Editing an antibody against ChaB, one side chain at a time

A tryptophan on a helix, with a lysine one turn before it and a histidine one turn after, was the landmark of this site on the cation transport regulator ChaB. The binder was an antibody Fv, a pair of heavy and light variable domains. All structures and outcomes described here were predictions from a structural model, plausible but never verified by measurement.

Target sequence: MPYKTNKDLPENVKNHLPKHAQDIFREAFNHAHEEYSDPSKRRDPDEELDTVCFKVAWAAVHNKYEKGEDKDWHRF

Starting design: VH: QVQLQESGPGLVKPSQTLSLTCSFSGFSLSTFGEGVGWIRQPSGKGLEWLAHISYSDNKRYNPSLKSRLTISKDTSKNQVSLKITSVTAADTAVYFCAHISMGYRDFDYWGQGTLVTVSS VL: DIQMTQSTSSLSASVGDRVTITCRASQSIDKFLNWYQQKPGKAVKLLIYYASSLQSGVPSRFSGSGSGTDYTLTISSLQQEDFATYFCQQGDETPLTFGQGTKLEIK

Co-folded model of the target and the binder:
Amino acid sequence: MPYKTNKDLPENVKNHLPKHAQDIFREAFNHAHEEYSDPSKRRDPDEELDTVCFKVAWAAVHNKYEKGEDKDWHRF
Amino acid sequence: QVQLQESGPGLVKPSQTLSLTCSFSGFSLSTFGEGVGWIRQPSGKGLEWLAHISYSDNKRYNPSLKSRLTISKDTSKNQVSLKITSVTAADTAVYFCAHISMGYRDFDYWGQGTLVTVSS
Amino acid sequence: DIQMTQSTSSLSASVGDRVTITCRASQSIDKFLNWYQQKPGKAVKLLIYYASSLQSGVPSRFSGSGSGTDYTLTISSLQQEDFATYFCQQGDETPLTFGQGTKLEIK
Repeated sequence: MPYKTNKDLPENVKNHLPKHAQDIFREAFNHAHEEYSDPSKRRDPDEELDTVCFKVAWAAVHNKYEKGEDKDWHRF
Repeated sequence: QVQLQESGPGLVKPSQTLSLTCSFSGFSLSTFGEGVGWIRQPSGKGLEWLAHISYSDNKRYNPSLKSRLTISKDTSKNQVSLKITSVTAADTAVYFCAHISMGYRDFDYWGQGTLVTVSS
Repeated sequence: DIQMTQSTSSLSASVGDRVTITCRASQSIDKFLNWYQQKPGKAVKLLIYYASSLQSGVPSRFSGSGSGTDYTLTISSLQQEDFATYFCQQGDETPLTFGQGTKLEIK
């Protein structure tokens, strides 16, 4: 499990996201890290594992949250 | 191997509804992180994002066209459709559909585009 | 809404030149910045995603850099086939927005 707690997340993620969105990011990243350890499961088998995991994690956040006019993240 | 193709009416009269269909292959909208978006380009002008729909049926619309747009998907047919109501000459453009990766929201594969002209 | 500005609308250069195209966002977009190439009669092509990551199949002479509000696309040695219009696009918040484009003309 690459990110055991939200404190382990990269600083740019922690600075950008509220705690609920950090939970989603962390869960999605860790799940992708397990699933895509097998390169044959990746859309591009030559793409690095961490790159795939970041794409999945941000996709999961965007599925639930968007920045509003106040520049804060809002669930939608 | 990802391919997208737009189909539309070519010519539409003012005040009518413009209906566009995107048919695609090489990915599925049931797959996590996948999406399809619509972008248009008036002749000699820049690109304008219109809307996108994701694998989870989340829909986002350009607020400048807000109430005029409706996007929908048929996952079993690998199709996405866009409707634009109450068209005017300002809606004359080439319309593209494109695959959007929901992570960084990049449009990594595009159709060739279809010209729609709004004219009496 | 985030405005994307490409301050140069047209740029002339010769084959072999190093070319830099700039893009500025009206607020920080945290590297959620993508670059595209458009040629007449061809599908729009993604070149760079997330500021600096090269899309599969794109020649290595293309590179991207930047952070915050200021981003650049660089072509290290311009080729004849690089004559095109180049757009930046932010993916940080909706509405997703494009720069106005920079037309690269070969002298």

Binder residues carry the prefix H: or L: for the heavy or light chain, and target residues have none. Numbering is sequential along each chain, without an antibody numbering scheme. In each round, a script made one edit to the best design so far, called the reference.

At the start, the third heavy-chain loop, CDR-H3, lay along the helix bearing Lys55, Trp58, Ala59 and His62. CDR-H1 covered Val56, Ala59 and Ala60 with H:Phe32, while CDR-H2 hydrogen bonded to Asn63. The light chain reached Trp58 and a charged stretch from Glu66 to Lys71.

Round 1 tried H:R60N, and the predicted interface was far worse than that of the reference. In CDR-H2, H:Arg60 had rested against Glu66 and Phe76, whereas the asparagine only grazed Phe76. Elsewhere, L:Gln27 stopped packing against Lys71. Arginine's length and positive charge probably suited a spot between an acid and an aromatic ring, which a short, neutral amide could not span.

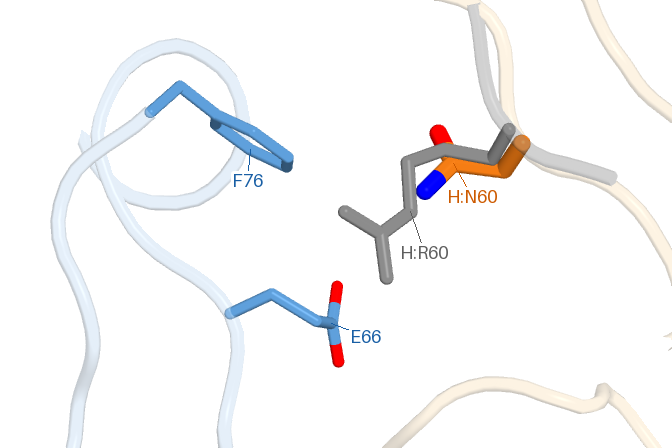
H:R60N beside target Glu66 and Phe76, with the old side chain in gray, the new one in orange and target residues in blue. These views use one predicted model apiece and draw its polar contacts as dashes; the description keeps to bonds found in a majority of the models.

Round 2 made H:M102D, which likely tied with the reference on binding and was not kept. Like the methionine, the aspartate in this CDR-H3 position sat against Ala59 and hydrogen bonded to His62 through its own backbone. H:Arg60 also gained a hydrogen bond to the backbone of His62. The survival of both original contacts may explain why such a different side chain was tolerated.

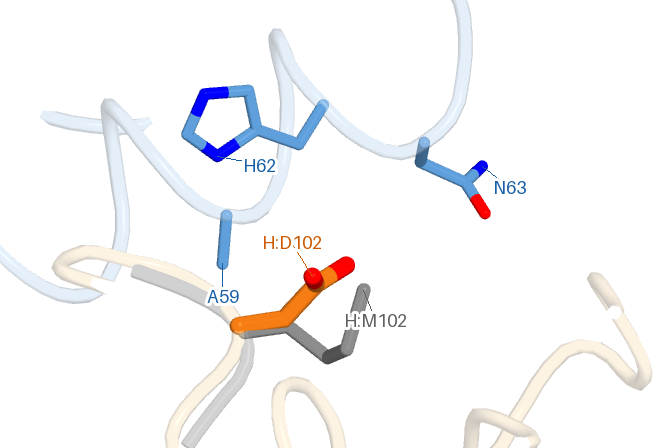
H:M102D with target Ala59, His62 and Asn63.

The H:Y104R variant of round 3 was expected to bind far more weakly than the reference. H:Tyr104, in CDR-H3, had lain against Lys55 and Trp58, but the arginine variant could not be placed reliably on the target, so its contacts were unknown. Plausibly, the edit removed a ring that fitted those neighbors and brought a positive charge too near the lysine.

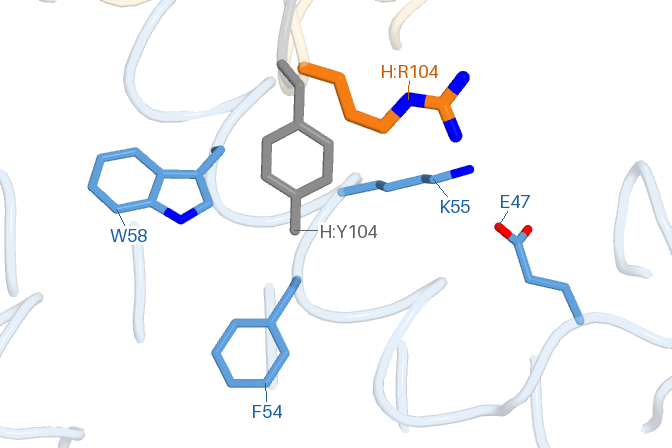
H:Y104R laid onto the earlier design's pose, with target Glu47, Phe54, Lys55 and Trp58.

Following H:R105T in round 4, predicted affinity turned out much lower. H:Arg105 had done two jobs for CDR-H3, leaning on His62 and forming a salt bridge with Glu66. No dependable binding arrangement emerged for the variant. Threonine is short, branched and uncharged, so it presumably could supply neither the reach nor the charge pairing.

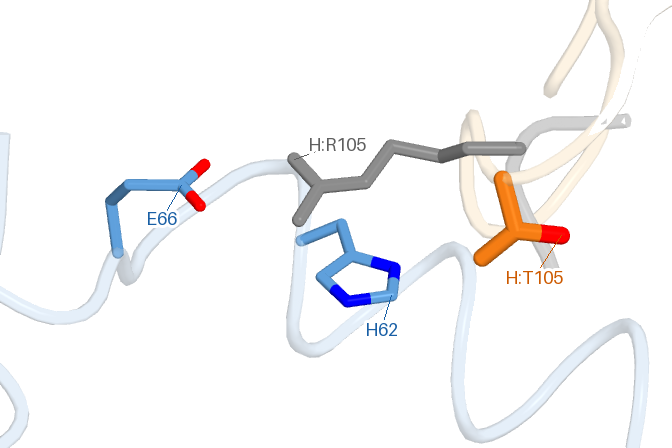
H:R105T superimposed on the earlier design's pose, with target His62 and Glu66.

Round 5 introduced L:F32L, and the modelled interface fell far below that of the reference. L:Phe32 in CDR-L1 had packed against Trp58, and so did the leucine. Meanwhile, H:Tyr104 gained contact with Phe54, and H:Asn58 lost a hydrogen bond to Asn63. A flat ring may have matched the broad tryptophan better than a branched side chain, although the contacts alone did not explain so large a drop.

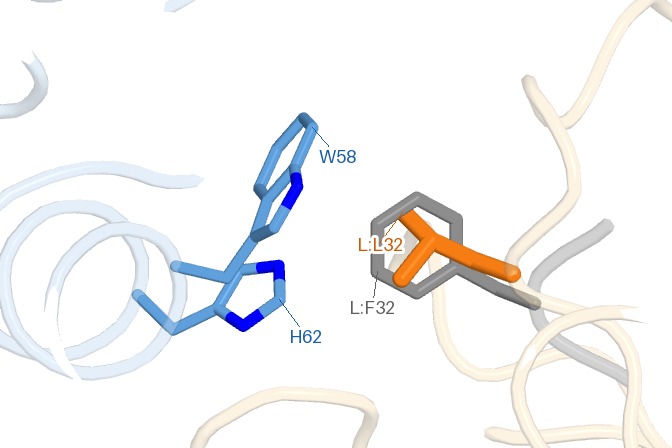
L:F32L next to target Trp58 and His62.

In round 6, H:M102N likely lost to the reference, still the starting design, on binding. The asparagine preserved methionine's contact with Ala59 and its backbone hydrogen bond to His62, and it added a hydrogen bond to the backbone of Ala59. Nothing here explained why it fared worse when the similarly shaped aspartate had tied. An extra hydrogen bond need not be a net gain, since polar groups give up bonds to water to form it.

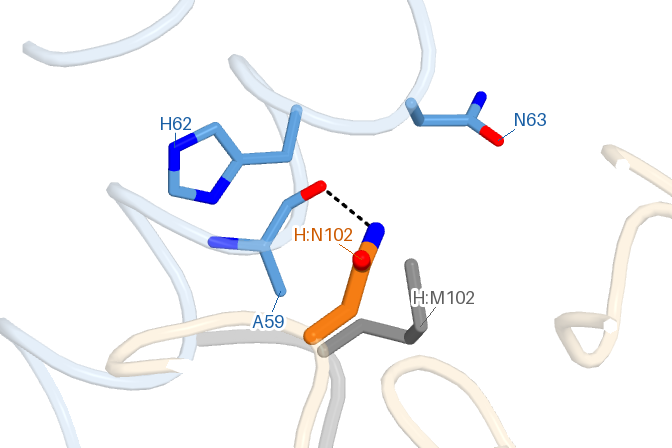
H:M102N with target Ala59, His62 and Asn63.

Round 7 produced the H:S101Y variant, which was predicted to bind more strongly than the reference. The small H:Ser101 in CDR-H3 had made no consistent contact with the target, while the tyrosine reached Lys55 and Ala59. Alanine's methyl group and the hydrocarbon stem of lysine both offer surface for a ring, so the gain probably came from putting an idle position to work against the helix. This variant became the reference.

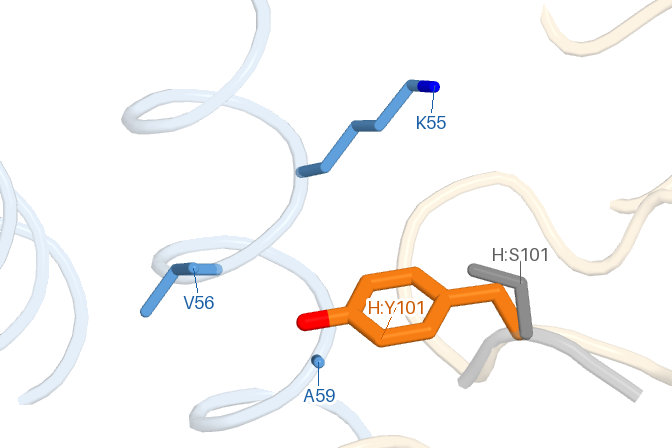
H:S101Y facing target Lys55, Val56 and Ala59.

After L:D30E in round 8, computed affinity was essentially unchanged. In the reference, L:Asp30 of CDR-L1 touched His16 and hydrogen bonded to Asn12. Glutamate, with the same charge and one more carbon, kept the His16 contact but dropped the hydrogen bond, which suggested that this bond contributed little. The aspartate stayed.

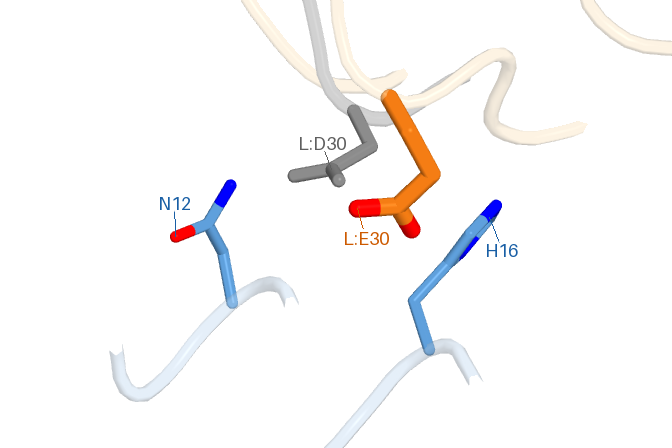
L:D30E near target Asn12 and His16.

Round 9 tried H:M102W, and its interface was likely worse than the reference's. The tryptophan retained methionine's backbone hydrogen bond and extended its packing from Ala59 to His62 and Asn63, and L:Phe32 also came to touch His62. However, Lys71 lost both its hydrogen bond with L:Gln27 and its salt bridge with L:Glu93. The bulky ring may have shifted how the antibody sat, adding local contact at a cost to the light chain. Methionine was retained.

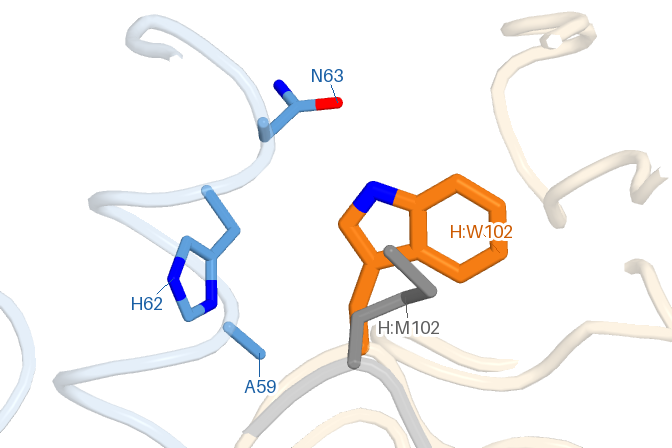
H:M102W with target Ala59, His62 and Asn63.

Against the reference, H:Y101T in round 10 was predicted to lose on binding. The tyrosine's packing against Lys55 and Ala59 disappeared, and the threonine merely brushed Arg43. A salt bridge formed between H:Asp108 and Arg43, while the one between L:Glu93 and Lys71 broke. Serine and threonine both have a hydroxyl and both trailed tyrosine, which pointed to the ring and its reach as the useful features. H:Tyr101 remained.

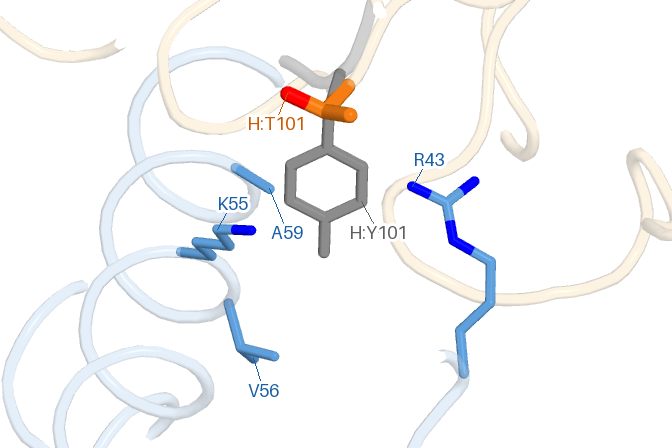
H:Y101T among target Arg43, Lys55, Val56 and Ala59.

The H:E34D variant of round 11 was expected to bind on par with the reference. Either acid at this CDR-H1 position formed a salt bridge with Arg43, although in the variant L:Glu93 no longer rested on Lys67. Arg43 is a long, flexible residue in a loop, so it could probably accommodate a shorter partner. The edit was not carried forward.

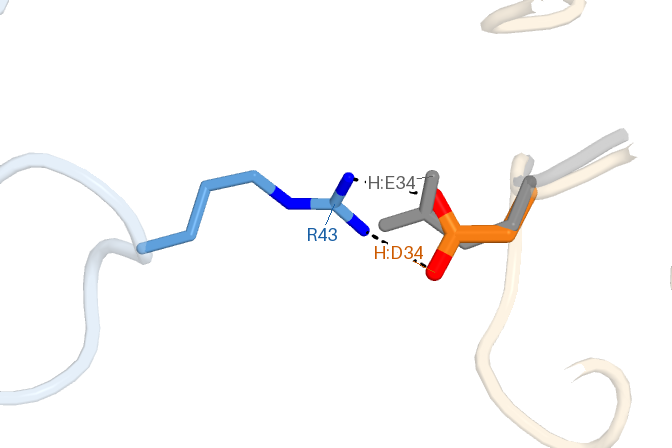
H:E34D opposite target Arg43.

With H:Y104F in round 12, predicted affinity came out higher. The tyrosine had packed against Lys55 and Trp58, whereas the phenylalanine lay against Phe54 and Lys55. The gain came despite the loss of L:Tyr49's contact with Lys55 and of a hydrogen bond from the L:Thr94 backbone to Glu66. Without its hydroxyl, the ring may have settled more easily beside the nonpolar Phe54, a reading that also fitted the poor result for arginine here. The new reference carried H:S101Y/H:Y104F.

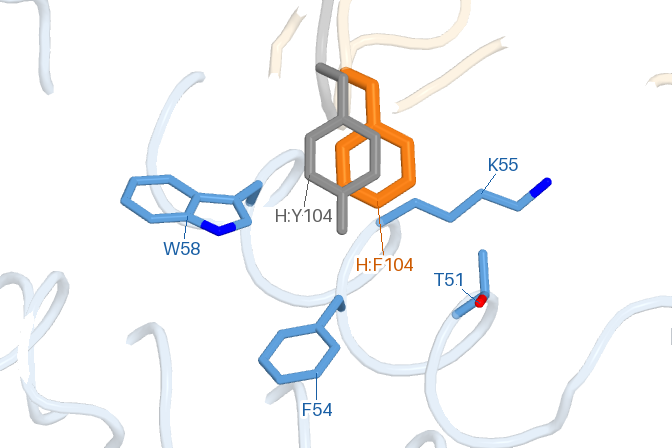
H:Y104F among target Thr51, Phe54, Lys55 and Trp58.

Round 13 made L:T94Y, with a modelled interface about equal to that of the reference. Threonine and tyrosine at this CDR-L3 position both lay against Glu66, and the neighboring L:Glu93 gained a salt bridge with Lys67. The larger ring found no additional partner, which may be why it brought no clear benefit. The threonine was kept.

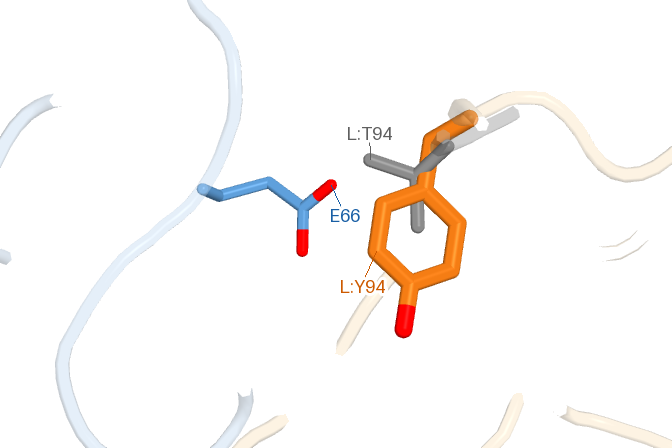
L:T94Y beside target Glu66.

In round 14, L:E93L likely beat the reference on binding. L:Glu93 in CDR-L3 had formed a salt bridge with Lys71, and the leucine packed against Lys67 instead. Lys67 also gained a salt bridge with L:Asp30 and packing from L:Asp92. The backbone of L:Asp1 picked up a hydrogen bond to Glu69, while L:Gln27 lost its bond to Lys71.

The light chain thus traded contacts with Lys71 for a closer fit around Lys67. One interpretation was that leucine covered the lysine's hydrocarbon stem while the nearby aspartates paired with its charged tip, leaving little need for another acid. The edit joined the reference.

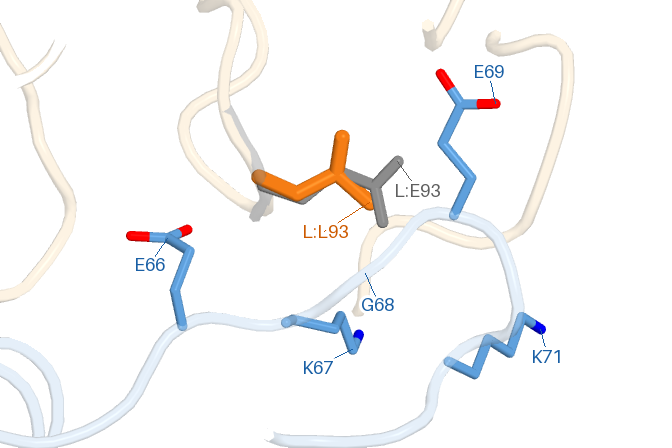
L:E93L along target Glu66, Lys67, Gly68, Glu69 and Lys71.

Round 15 gave the L:Y49R variant, predicted to bind about as well as the reference. By then, the framework residue L:Tyr49 was hydrogen bonded to Glu47, and arginine turned that contact into a salt bridge. Charge pairs at a protein surface often gain little because water competes for both partners, which could account for the tie. The tyrosine stayed.

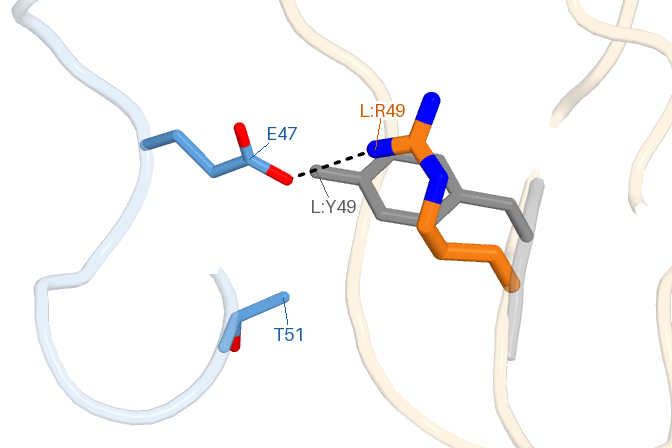
L:Y49R near target Glu47 and Thr51.

Following H:F27D in round 16, computed affinity was much lower, and the edit was discarded. H:Phe27 in CDR-H1 had only skimmed Arg43, and the aspartate made no lasting target contact. H:Tyr101, however, lost its packing against Ala59 and hydrogen bonded to Arg43, while the L:Thr94 backbone regained its bond to Glu66. A phenylalanine at this position commonly tucks into the antibody and supports the loop, so a charged replacement may have disturbed the binding surface from behind.

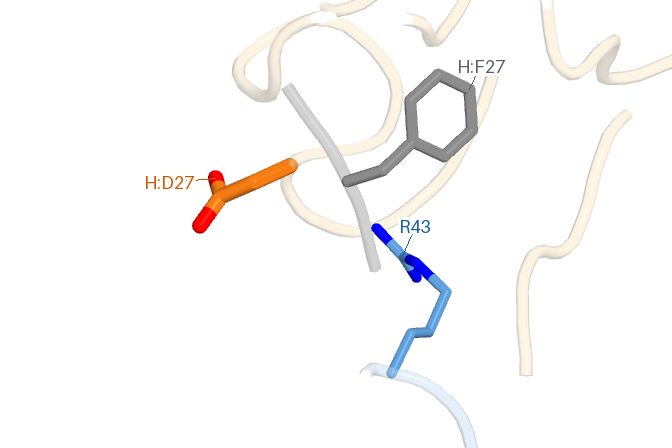
H:F27D with target Arg43.

The best design overall was the reference from round 14, carrying H:S101Y/H:Y104F/L:E93L. Its predicted binding was far better than that of the starting design, and its interface was modelled with confidence.

Final design: VH: QVQLQESGPGLVKPSQTLSLTCSFSGFSLSTFGEGVGWIRQPSGKGLEWLAHISYSDNKRYNPSLKSRLTISKDTSKNQVSLKITSVTAADTAVYFCAHIYMGFRDFDYWGQGTLVTVSS VL: DIQMTQSTSSLSASVGDRVTITCRASQSIDKFLNWYQQKPGKAVKLLIYYASSLQSGVPSRFSGSGSGTDYTLTISSLQQEDFATYFCQQGDLTPLTFGQGTKLEIK

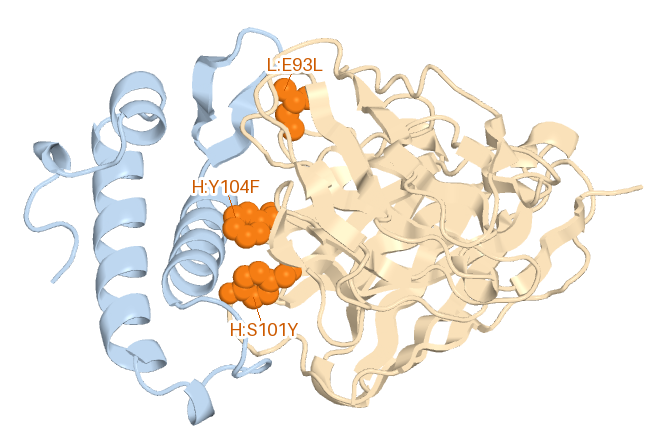
The whole final complex, with ChaB in pale blue, the binder in pale orange and the side chains of H:S101Y/H:Y104F/L:E93L as orange spheres.

Taken together, the predictions favored aromatic rings along the ChaB helix: H:Tyr101 against Lys55 and Ala59, H:Phe104 against Phe54 and Lys55, and L:Phe32 against Trp58. They favored long, positive side chains at H:Arg105, beside His62 and Glu66, and at H:Arg60, beside Phe76. Around Lys67, they preferred the nonpolar L:Leu93, with L:Asp30 and L:Asp92 supplying the opposite charge, and either acid served opposite Arg43. The packing of H:Phe32, the hydrogen bond from H:Ser56 to Asn63 and the CDR-H3 backbone bonds to His62 also persisted, though no round isolated their worth.

The predictions argued against shortening those arginines, replacing those rings with small, aliphatic or charged side chains, putting asparagine or tryptophan in place of H:Met102, or swapping H:Phe27 for an acid despite its slight contact. Extra hydrogen bonds and salt bridges were no guarantee of improvement. What they most consistently favored was well-fitted nonpolar packing on the helix and against Lys67, with the supporting residues left intact.